Designing a minibinder against an NADPH-dependent FMN reductase from Bacteroidota

Target sequence: DADLHFWLAPLYHGSIPGVMKNCLDWLEVTANRYEPYLTDKTIGLVCWADSLQAMQGINAMDVIAKSLRAWPLPFSVPVVRTSLFDTDNAKEISRLYAAKFDTLISIATTKRIEKTTINHL

Starting binder: SRRRRVVIIYAQAVRDDDDDDAEREARRRLVLEAFLSYSDDDDDDDDDSSEEAAQRRRLIEALLEIIVFDEGDDEANVRAGIQTIDIDED

Predicted starting complex, target first:
């Protein structure tokens, strides 16, 4: 059983695509009876759009994750997808998103221990 | 060492026709490689575990591929997918 998930989707009409929602609903039906839904799973969230509206998909997935008793991470990555293909600013854009994804993965994979320095750095 | 399974659940528009797809995919692959190579260019002042760094890179690559290869323009061709990646946890 996996305890770490990532959900990635484009923004369609202010939310995630219907096929994504259907997939998430299907996973709930197949959850084993010892762990209902996605209880205590950690979920990293990524959504892309042509604009800053990508946060709308992040928010939609965050609500879904909580309804399934999961732990959506306190850091998510909204992506302005067209910027990934901007050759004039490629170094700056690559550095920005590499840092964001590195942060997402570091938070997602950090073992939770009662140490204040991990969360306050 | 213990293996940890990561599950990636995603949606992506796909295109499954045209010779243009090979040329477009090659261009998108070059963008992905440039993105990943930039994240590695600070390796001369760093003393962290190379195995841990390689695992992080594999996760970042898997996530970025989903975004970069999204075809983007036809809701009728959007598909959901699931990937699993095993990483070592020591």
């Amino acid at each position: 059983d996996a305890d770490l998930h990532f959900w990635l989707a484009p923004l369609y009409h202010g939310s995630i695509p219907g096929v994504m929602k259907n997939c998430l609903d299907w996973l709930e039906v197949t959850a084993n009876r010892y762990e209902p839904y996605l209880t205590d799973k950690t979920i990293g969230l990524v959504c892309w759009a042509d604009s800053l509206q990508a946060m709308q998909g992040i928010n939609a997935m965050d609500v879904i994750a909580k309804s399934l008793r999961a732990w959506p991470l306190p850091f998510s990555v909204p992506v302005v997808r067209t910027s990934l293909f901007d050759t004039d600013n490629a170094k700056e854009i690559s550095r920005l998103y590499a840092a964001k994804f590195d942060t997402l993965i570091s938070i997602a994979t950090t073992k939770r221990i009662e140490k204040t320095t991990i969360n306050h750095l | 060492s213990r293996r940890r399974r990561v599950v990636i659940i995603y949606a992506q528009a796909v295109r499954d026709d045209d010779d243009d797809d090979a040329e477009r995919e090659a261009r998108r692959r070059l963008v992905l490689e440039a993105f990943l190579s930039y994240s590695d260019d600070d390796d001369d002042d760093d003393d962290d575990s190379s195995e841990e760094a390689a695992q992080r890179r594999r996760l970042i690559e898997a996530l970025l591929e989903i975004i970069v290869f999204d075809e983007g323009d036809d809701e009728a061709n959007v598909r959901a997918g699931i990937q699993t990646i095993d990483i070592d946890e020591d």

All structures and binding outcomes here are computed predictions, not measurements.

1. Problem: What does I8L+Y38V+L63K do to the starting binder? Its Ile8 (strand 1) grazes target Phe6 and Leu8, Tyr38 (helix 1) rests on target Ser94 and Arg95, and Leu63 (helix 2) sits among target Phe6, Leu8, Phe101 and Ile105. Solution: The modelled interface deteriorates sharply, and the variant is dropped. No reliable pose emerges. Burying lysine's charge in a hydrophobic patch is a plausible cause, though no mutation is tested alone.

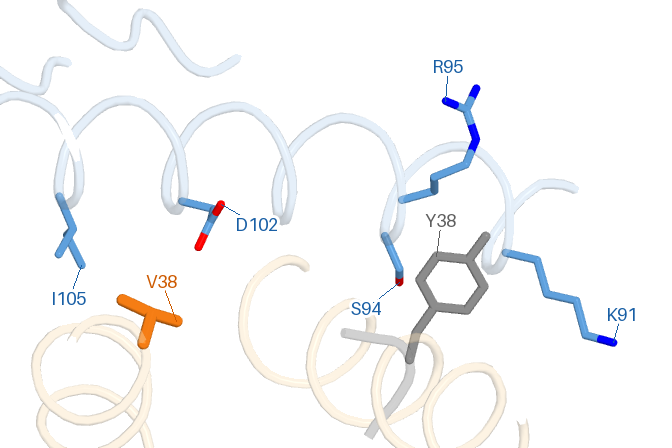
Y38V overlaid on the earlier pose near target Ser94 and Arg95, with the old side chain gray, the new one orange and target residues blue. Dashes in these pictures mark polar contacts in a single prediction; the discussion ignores those that don't recur across predictions.

2. Problem: How does R4K+I60M+L63E fare? Binder Arg4 (strand 1) forms a salt bridge with target Asp3, while Ile60 (helix 2) and Leu63 both touch target Ile105. Solution: It is predicted to impair binding severely and is discarded. Again the pose is uncertain, suggesting that position 63 tolerates neither charge.

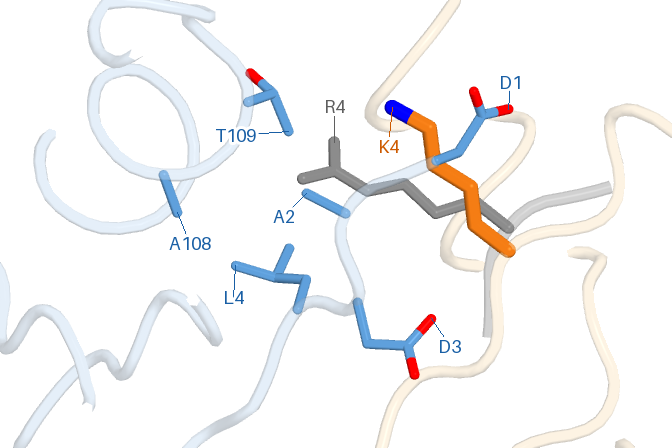
R4K near target Asp3 and Leu4.

3. Problem: What follows from V7F+V31M+Y38W? Binder Val7 (strand 1) touches target Ala2 and His5, Val31 (helix 1) meets target Phe85, and Tyr38 lies against target Ser94 and Arg95. Solution: Predicted binding barely changes, so the starting design stays. Phe7 keeps the same contacts, Met31 loses its partner, and Trp38 shifts to target Asp102. Extra bulk apparently adds little.

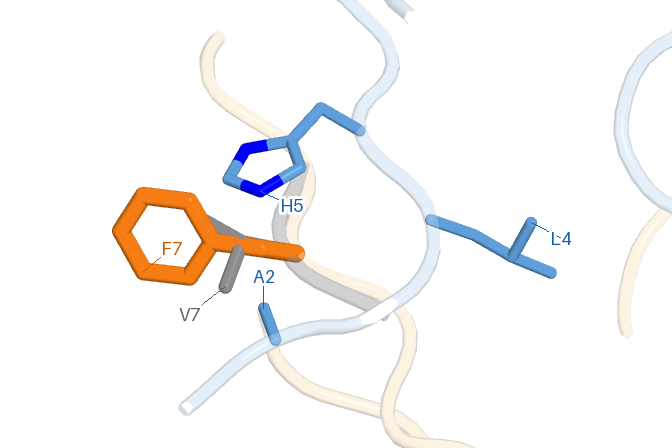
V7F beside target Ala2, Leu4 and His5.

4. Problem: What is the effect of I9W+V68L+D70F? Binder Ile9 (strand 1) nestles against target Trp7, Met20, Leu24 and Leu27. Val68 (helix 2) touches target Phe85, and loop residue Asp70 hydrogen-bonds to target Trp48. Solution: The modelled interface deteriorates, and the variant is rejected. Trp9 reaches target His5 and Cys23 but leaves Met20, Leu68 misses target Phe85, and Phe70 loses the hydrogen bond to target Trp48. Crowding at 9 or that lost bond may be responsible.

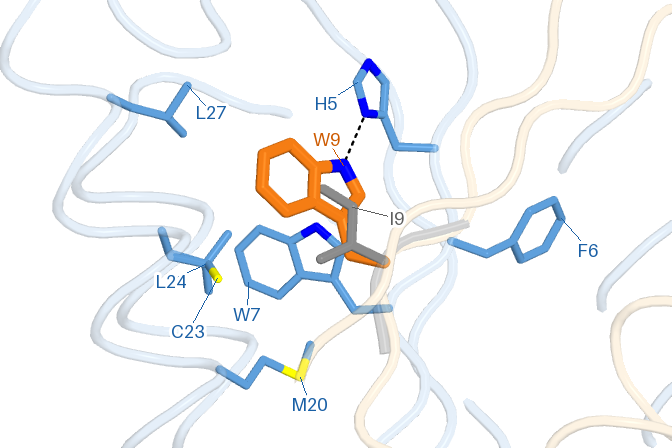
I9W among target His5, Trp7, Met20, Cys23, Leu24 and Leu27.

5. Problem: How does the binder respond to L59F+D70A+E75A? Its Leu59 (helix 2) touches target Ile105, while loop residues Asp70 and Glu75 hydrogen-bond to target Trp48 and His13, respectively. Solution: The variant is predicted to diminish binding greatly and is dropped. Phe59 still meets target Ile105, but both side-chain hydrogen bonds vanish, probably loosening the loop.

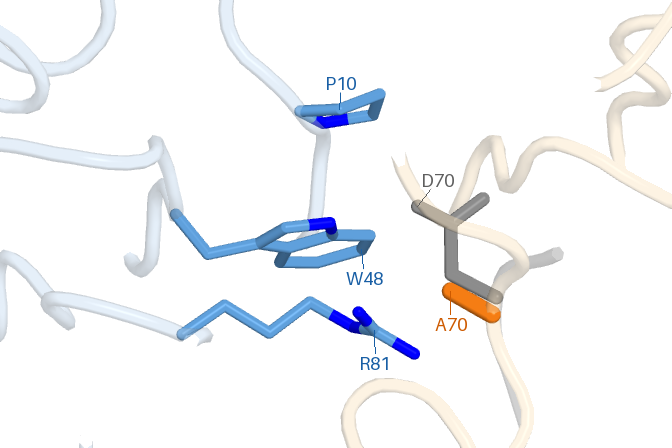
D70A near target Pro10, Trp48 and Arg81.

6. Problem: What happens with R4E+I9L+V68A? Binder Arg4 pairs with target Asp3, Ile9 reaches target Leu27 among others, and Val68 contacts target Arg81 and Phe85. Solution: These mutations are predicted to impair binding and are not kept. Glu4 faces the like charge of target Asp3, Leu9 loses target Leu27, and Ala68 only brushes target Arg81. Repulsion and thinner packing may both contribute.

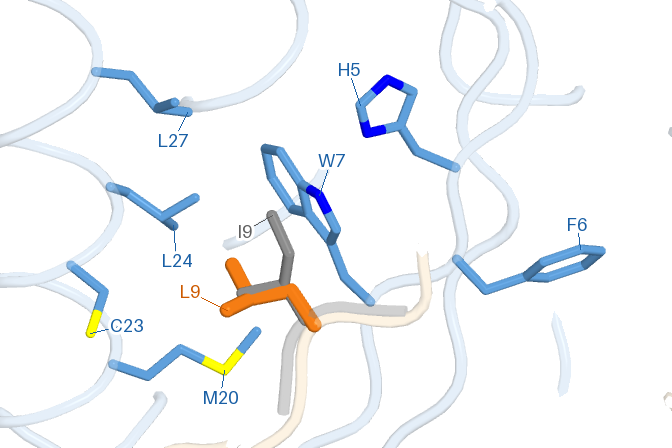
I9L among target Trp7, Met20, Leu24 and Leu27.

7. Problem: Where does V6I+R56D+I67Y lead? Binder Val6 (strand 1) touches target Leu4 and Phe6. In helix 2, Arg56 forms a salt bridge with target Asp102, and Ile67 fits against target Trp48, Val79 and Phe101. Solution: The modelled interface deteriorates greatly, so the starting design stands. Ile6 keeps its partners, but Asp56 loses the salt bridge, and the backbone at 67 and 68 no longer bonds to target Arg81. The charge reversal and tyrosine's bulk are both suspects.

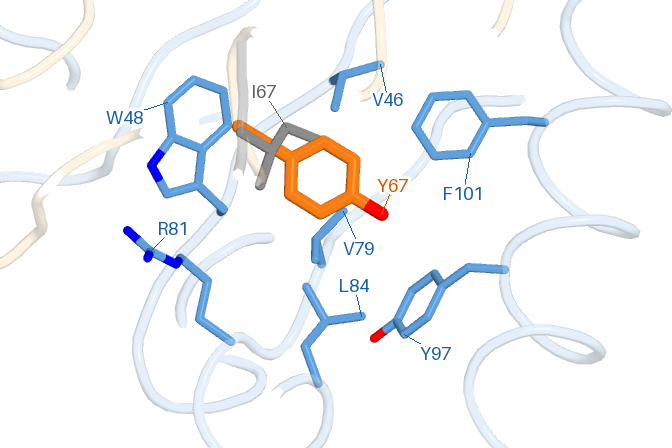
I67Y among target Trp48, Val79, Arg81, Leu84 and Phe101.

8. Problem: What does R5M+L64Q+I67M bring? Binder Arg5 (strand 1) touches target Ala2, while Leu64 (helix 2) and Ile67 share target Phe101. Solution: It is predicted to diminish binding and is set aside. Met5 makes only glancing contact, Gln64 leaves target Phe101, and Met67 gains target Leu8 but loses Val79 and Arg81. Poorer packing along helix 2 is a likely explanation.

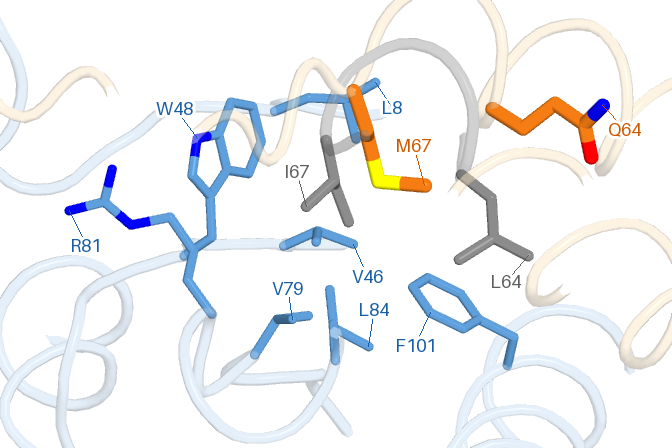
I67M+L64Q near target Leu8, Trp48, Val79, Arg81 and Phe101.

9. Problem: How does R5V+V6M+I9V in strand 1 compare? Binder Arg5 touches target Ala2, Val6 meets target Leu4 and Phe6, and Ile9 contacts target Trp7, Met20, Leu24 and Leu27. Solution: The modelled interface holds about steady, and the variant is not adopted. Val9 loses both leucines, Met6 keeps its partners, and Val5 adds backbone bonds to target Asp3 and Leu4. Backbone pairing may make this strand forgiving.

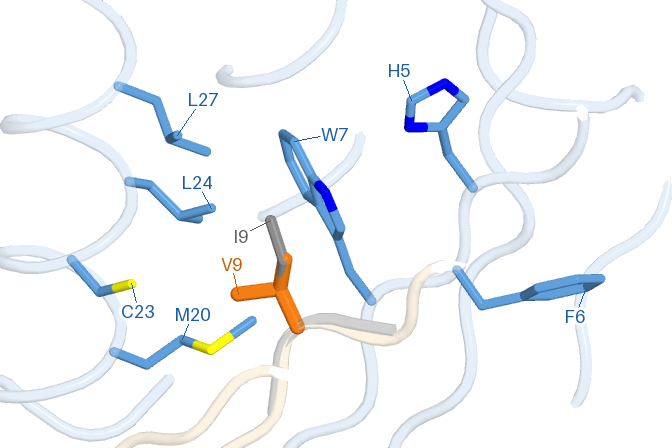
I9V near target Trp7, Met20, Leu24 and Leu27.

10. Problem: What comes of V7R+F35H+Y38E? Binder Val7 touches target Ala2 and His5. In helix 1, Phe35 lies on target Leu84, Ser94, Tyr97 and Ala98, and Tyr38 on target Ser94 and Arg95. Solution: The modelled interface improves, making this the best design so far. Arg7 forms a salt bridge with target Asp1, as Glu38 does with target Arg95. His35 hydrogen-bonds to target Ser94 and the Leu84 backbone. Matching these polar groups probably helps, though no single mutation can be credited.

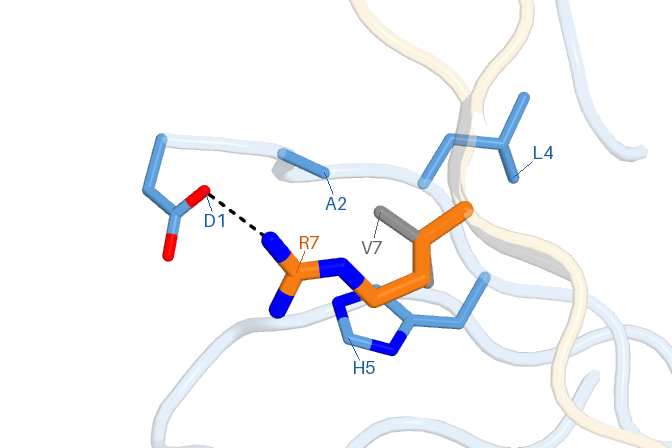
V7R near target Asp1, Ala2, Leu4 and His5.

11. Problem: What does S39F+V68L+A80V do to the best design so far? Binder Ser39 (helix 1) skims target Ala98, Val68 bonds through its backbone to target Arg81, and Ala80 (strand 2) touches target Val19 and Cys23. Solution: Predicted binding is essentially unchanged, and nothing is carried forward. Phe39 reaches target Asp102, Leu68 target Leu84 and Phe85, and Val80 target Met20. Packing lost at binder Ile9 and Arg28 may offset these gains.

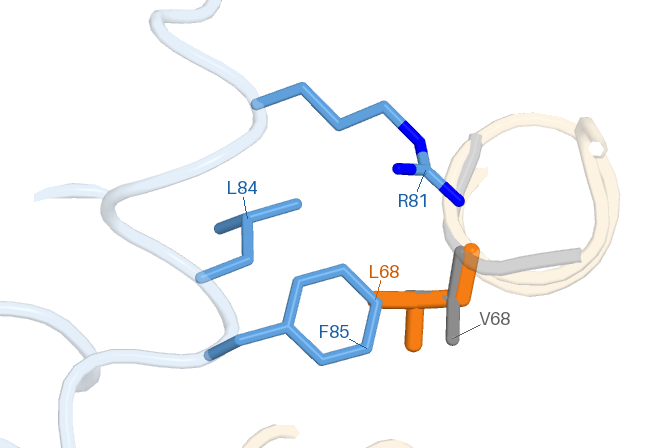
V68L beside target Arg81, Leu84 and Phe85.

12. Problem: How does R28E+L63N+I67L turn out? Binder Arg28 (helix 1) touches target Phe85 near the like-charged Arg81. Leu63 contacts target Phe6, Leu8 and Phe101, and Ile67 target Trp48, Val79 and Arg81. Solution: The variant is predicted to impair binding drastically and is discarded. No dependable pose is found. As with lysine and glutamate, a polar side chain at 63 probably disrupts the hydrophobic patch.

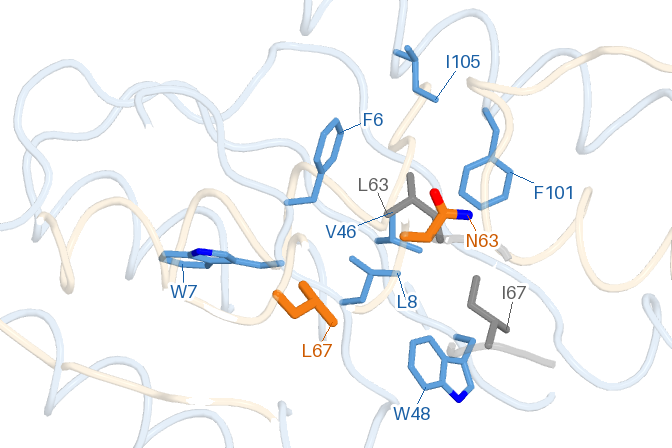
I67L+L63N overlaid on the earlier pose near target Phe6, Leu8, Trp48 and Phe101.

13. Problem: What results from R7K+L59I+A80W? Binder Arg7 pairs with target Asp1, Leu59 touches target Ile105, and Ala80 meets target Val19 and Cys23. Solution: The modelled interface is much the same, so the best design so far stays. Ile59 and Trp80 keep the old partners. Lys7 retains its backbone bonds but loses the salt bridge, which therefore seems dispensable.

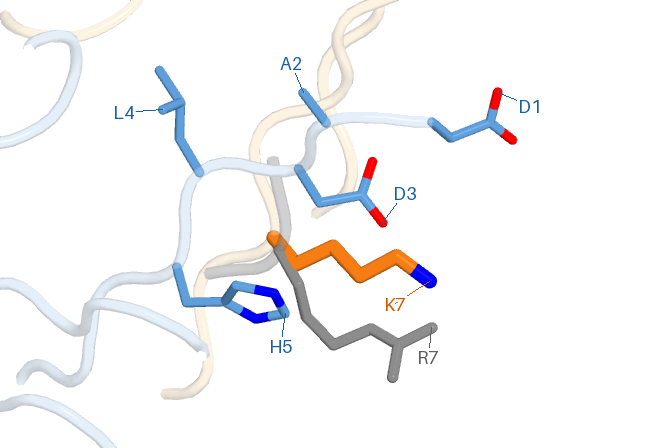
R7K near target Asp1, Leu4 and His5.

14. Problem: How does A34R+D42L+D43M in helix 1 perform? Binder Ala34 grazes target Ser94, while Asp42 and Asp43 have no lasting target contact. Solution: It is predicted to boost binding and becomes the best design so far. Arg34 hydrogen-bonds to target Ser94 and the backbone of Leu84 and Asp86. Leu42 touches target Asp102, Met43 stays free, and Glu38 gains a salt bridge with target Lys91. The new bonds may help, as may removing acids near target Asp102.

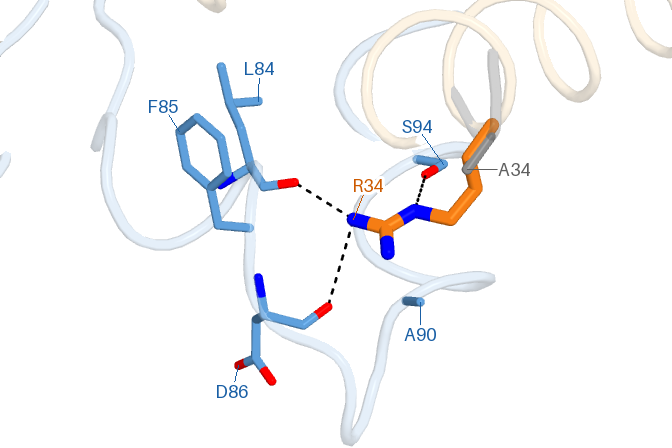
A34R near target Leu84, Asp86, Ala90 and Ser94.

15. Problem: What is the outcome of I9L+S39F+L63F? Binder Ile9 contacts target Trp7, Met20 and Leu24, Ser39 skims target Ala98, and Leu63 touches target Phe6, Leu8 and Phe101. Solution: Predicted binding stays about level, and the variant is not kept. Leu9 keeps the same partners, Phe39 reaches target Asp102, and Phe63 adds target Ile105. Position 63 apparently needs hydrophobic character more than leucine's exact shape.

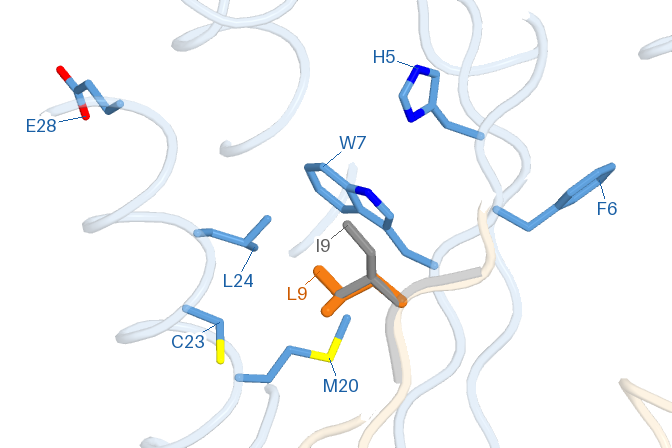
I9L near target Trp7, Met20 and Leu24.

16. Problem: What does S39F+V68L+G81E do? Binder Ser39 brushes target Ala98, Val68 contacts target Arg81 and Phe85, and Gly81 (strand 2) has no stable partner. Solution: The modelled interface shows little change, so the variant is passed over. Phe39 adds target Asp102, Leu68 adds target Leu84, and Glu81 finds no partner. Binder Asp70 loses a salt bridge with target Arg81, possibly cancelling any gain.

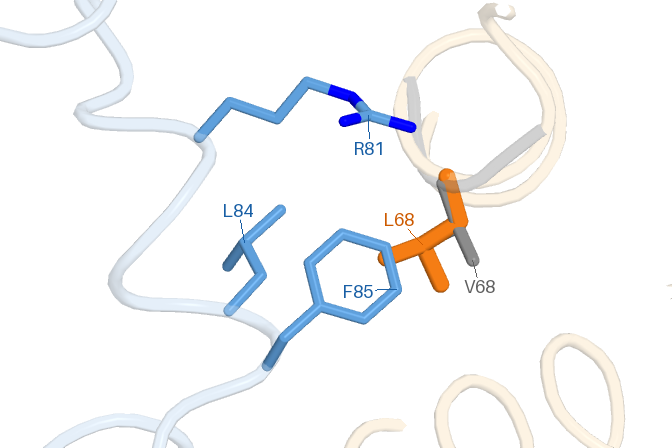
V68L next to target Arg81, Leu84 and Phe85.

The best design overall is variant 14, which carries V7R+A34R+F35H+Y38E+D42L+D43M and is predicted to improve binding over the start.

Final binder: SRRRRVRIIYAQAVRDDDDDDAEREARRRLVLERHLSESDDLMDDDDDSSEEAAQRRRLIEALLEIIVFDEGDDEANVRAGIQTIDIDED

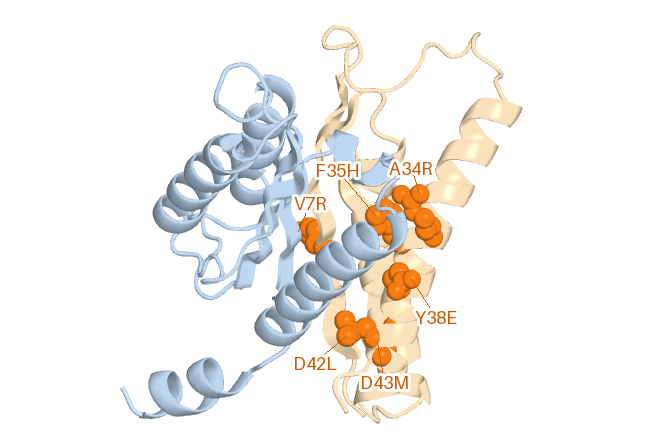
The final complex, with the target pale blue, the binder pale orange and side chains that differ from the start as orange spheres.

The predictions favor a binder whose strand 1 pairs through its backbone with target Leu4, Phe6 and Leu8, with a moderate aliphatic side chain at binder position 9. Helix 2 should offer hydrophobic residues at 63, 64 and 67 to the patch around target Phe6, Leu8, Trp48 and Phe101. Helix 1 does best with hydrogen-bonding Arg34 and His35 facing target Leu84 and Ser94, and acidic Glu38 facing target Lys91 and Arg95. Binder Arg56, Asp70 and Glu75 appear worth keeping for their bonds to target Asp102, Trp48 and His13.

Because mutations come in groups, the cautions are inferences. The predictions disfavor polar or charged residues at 63 above all, along with acids at 4 and 56, tryptophan at 9 and tyrosine at 67. Added bulk at 39, 68 or 80 brings no predicted benefit.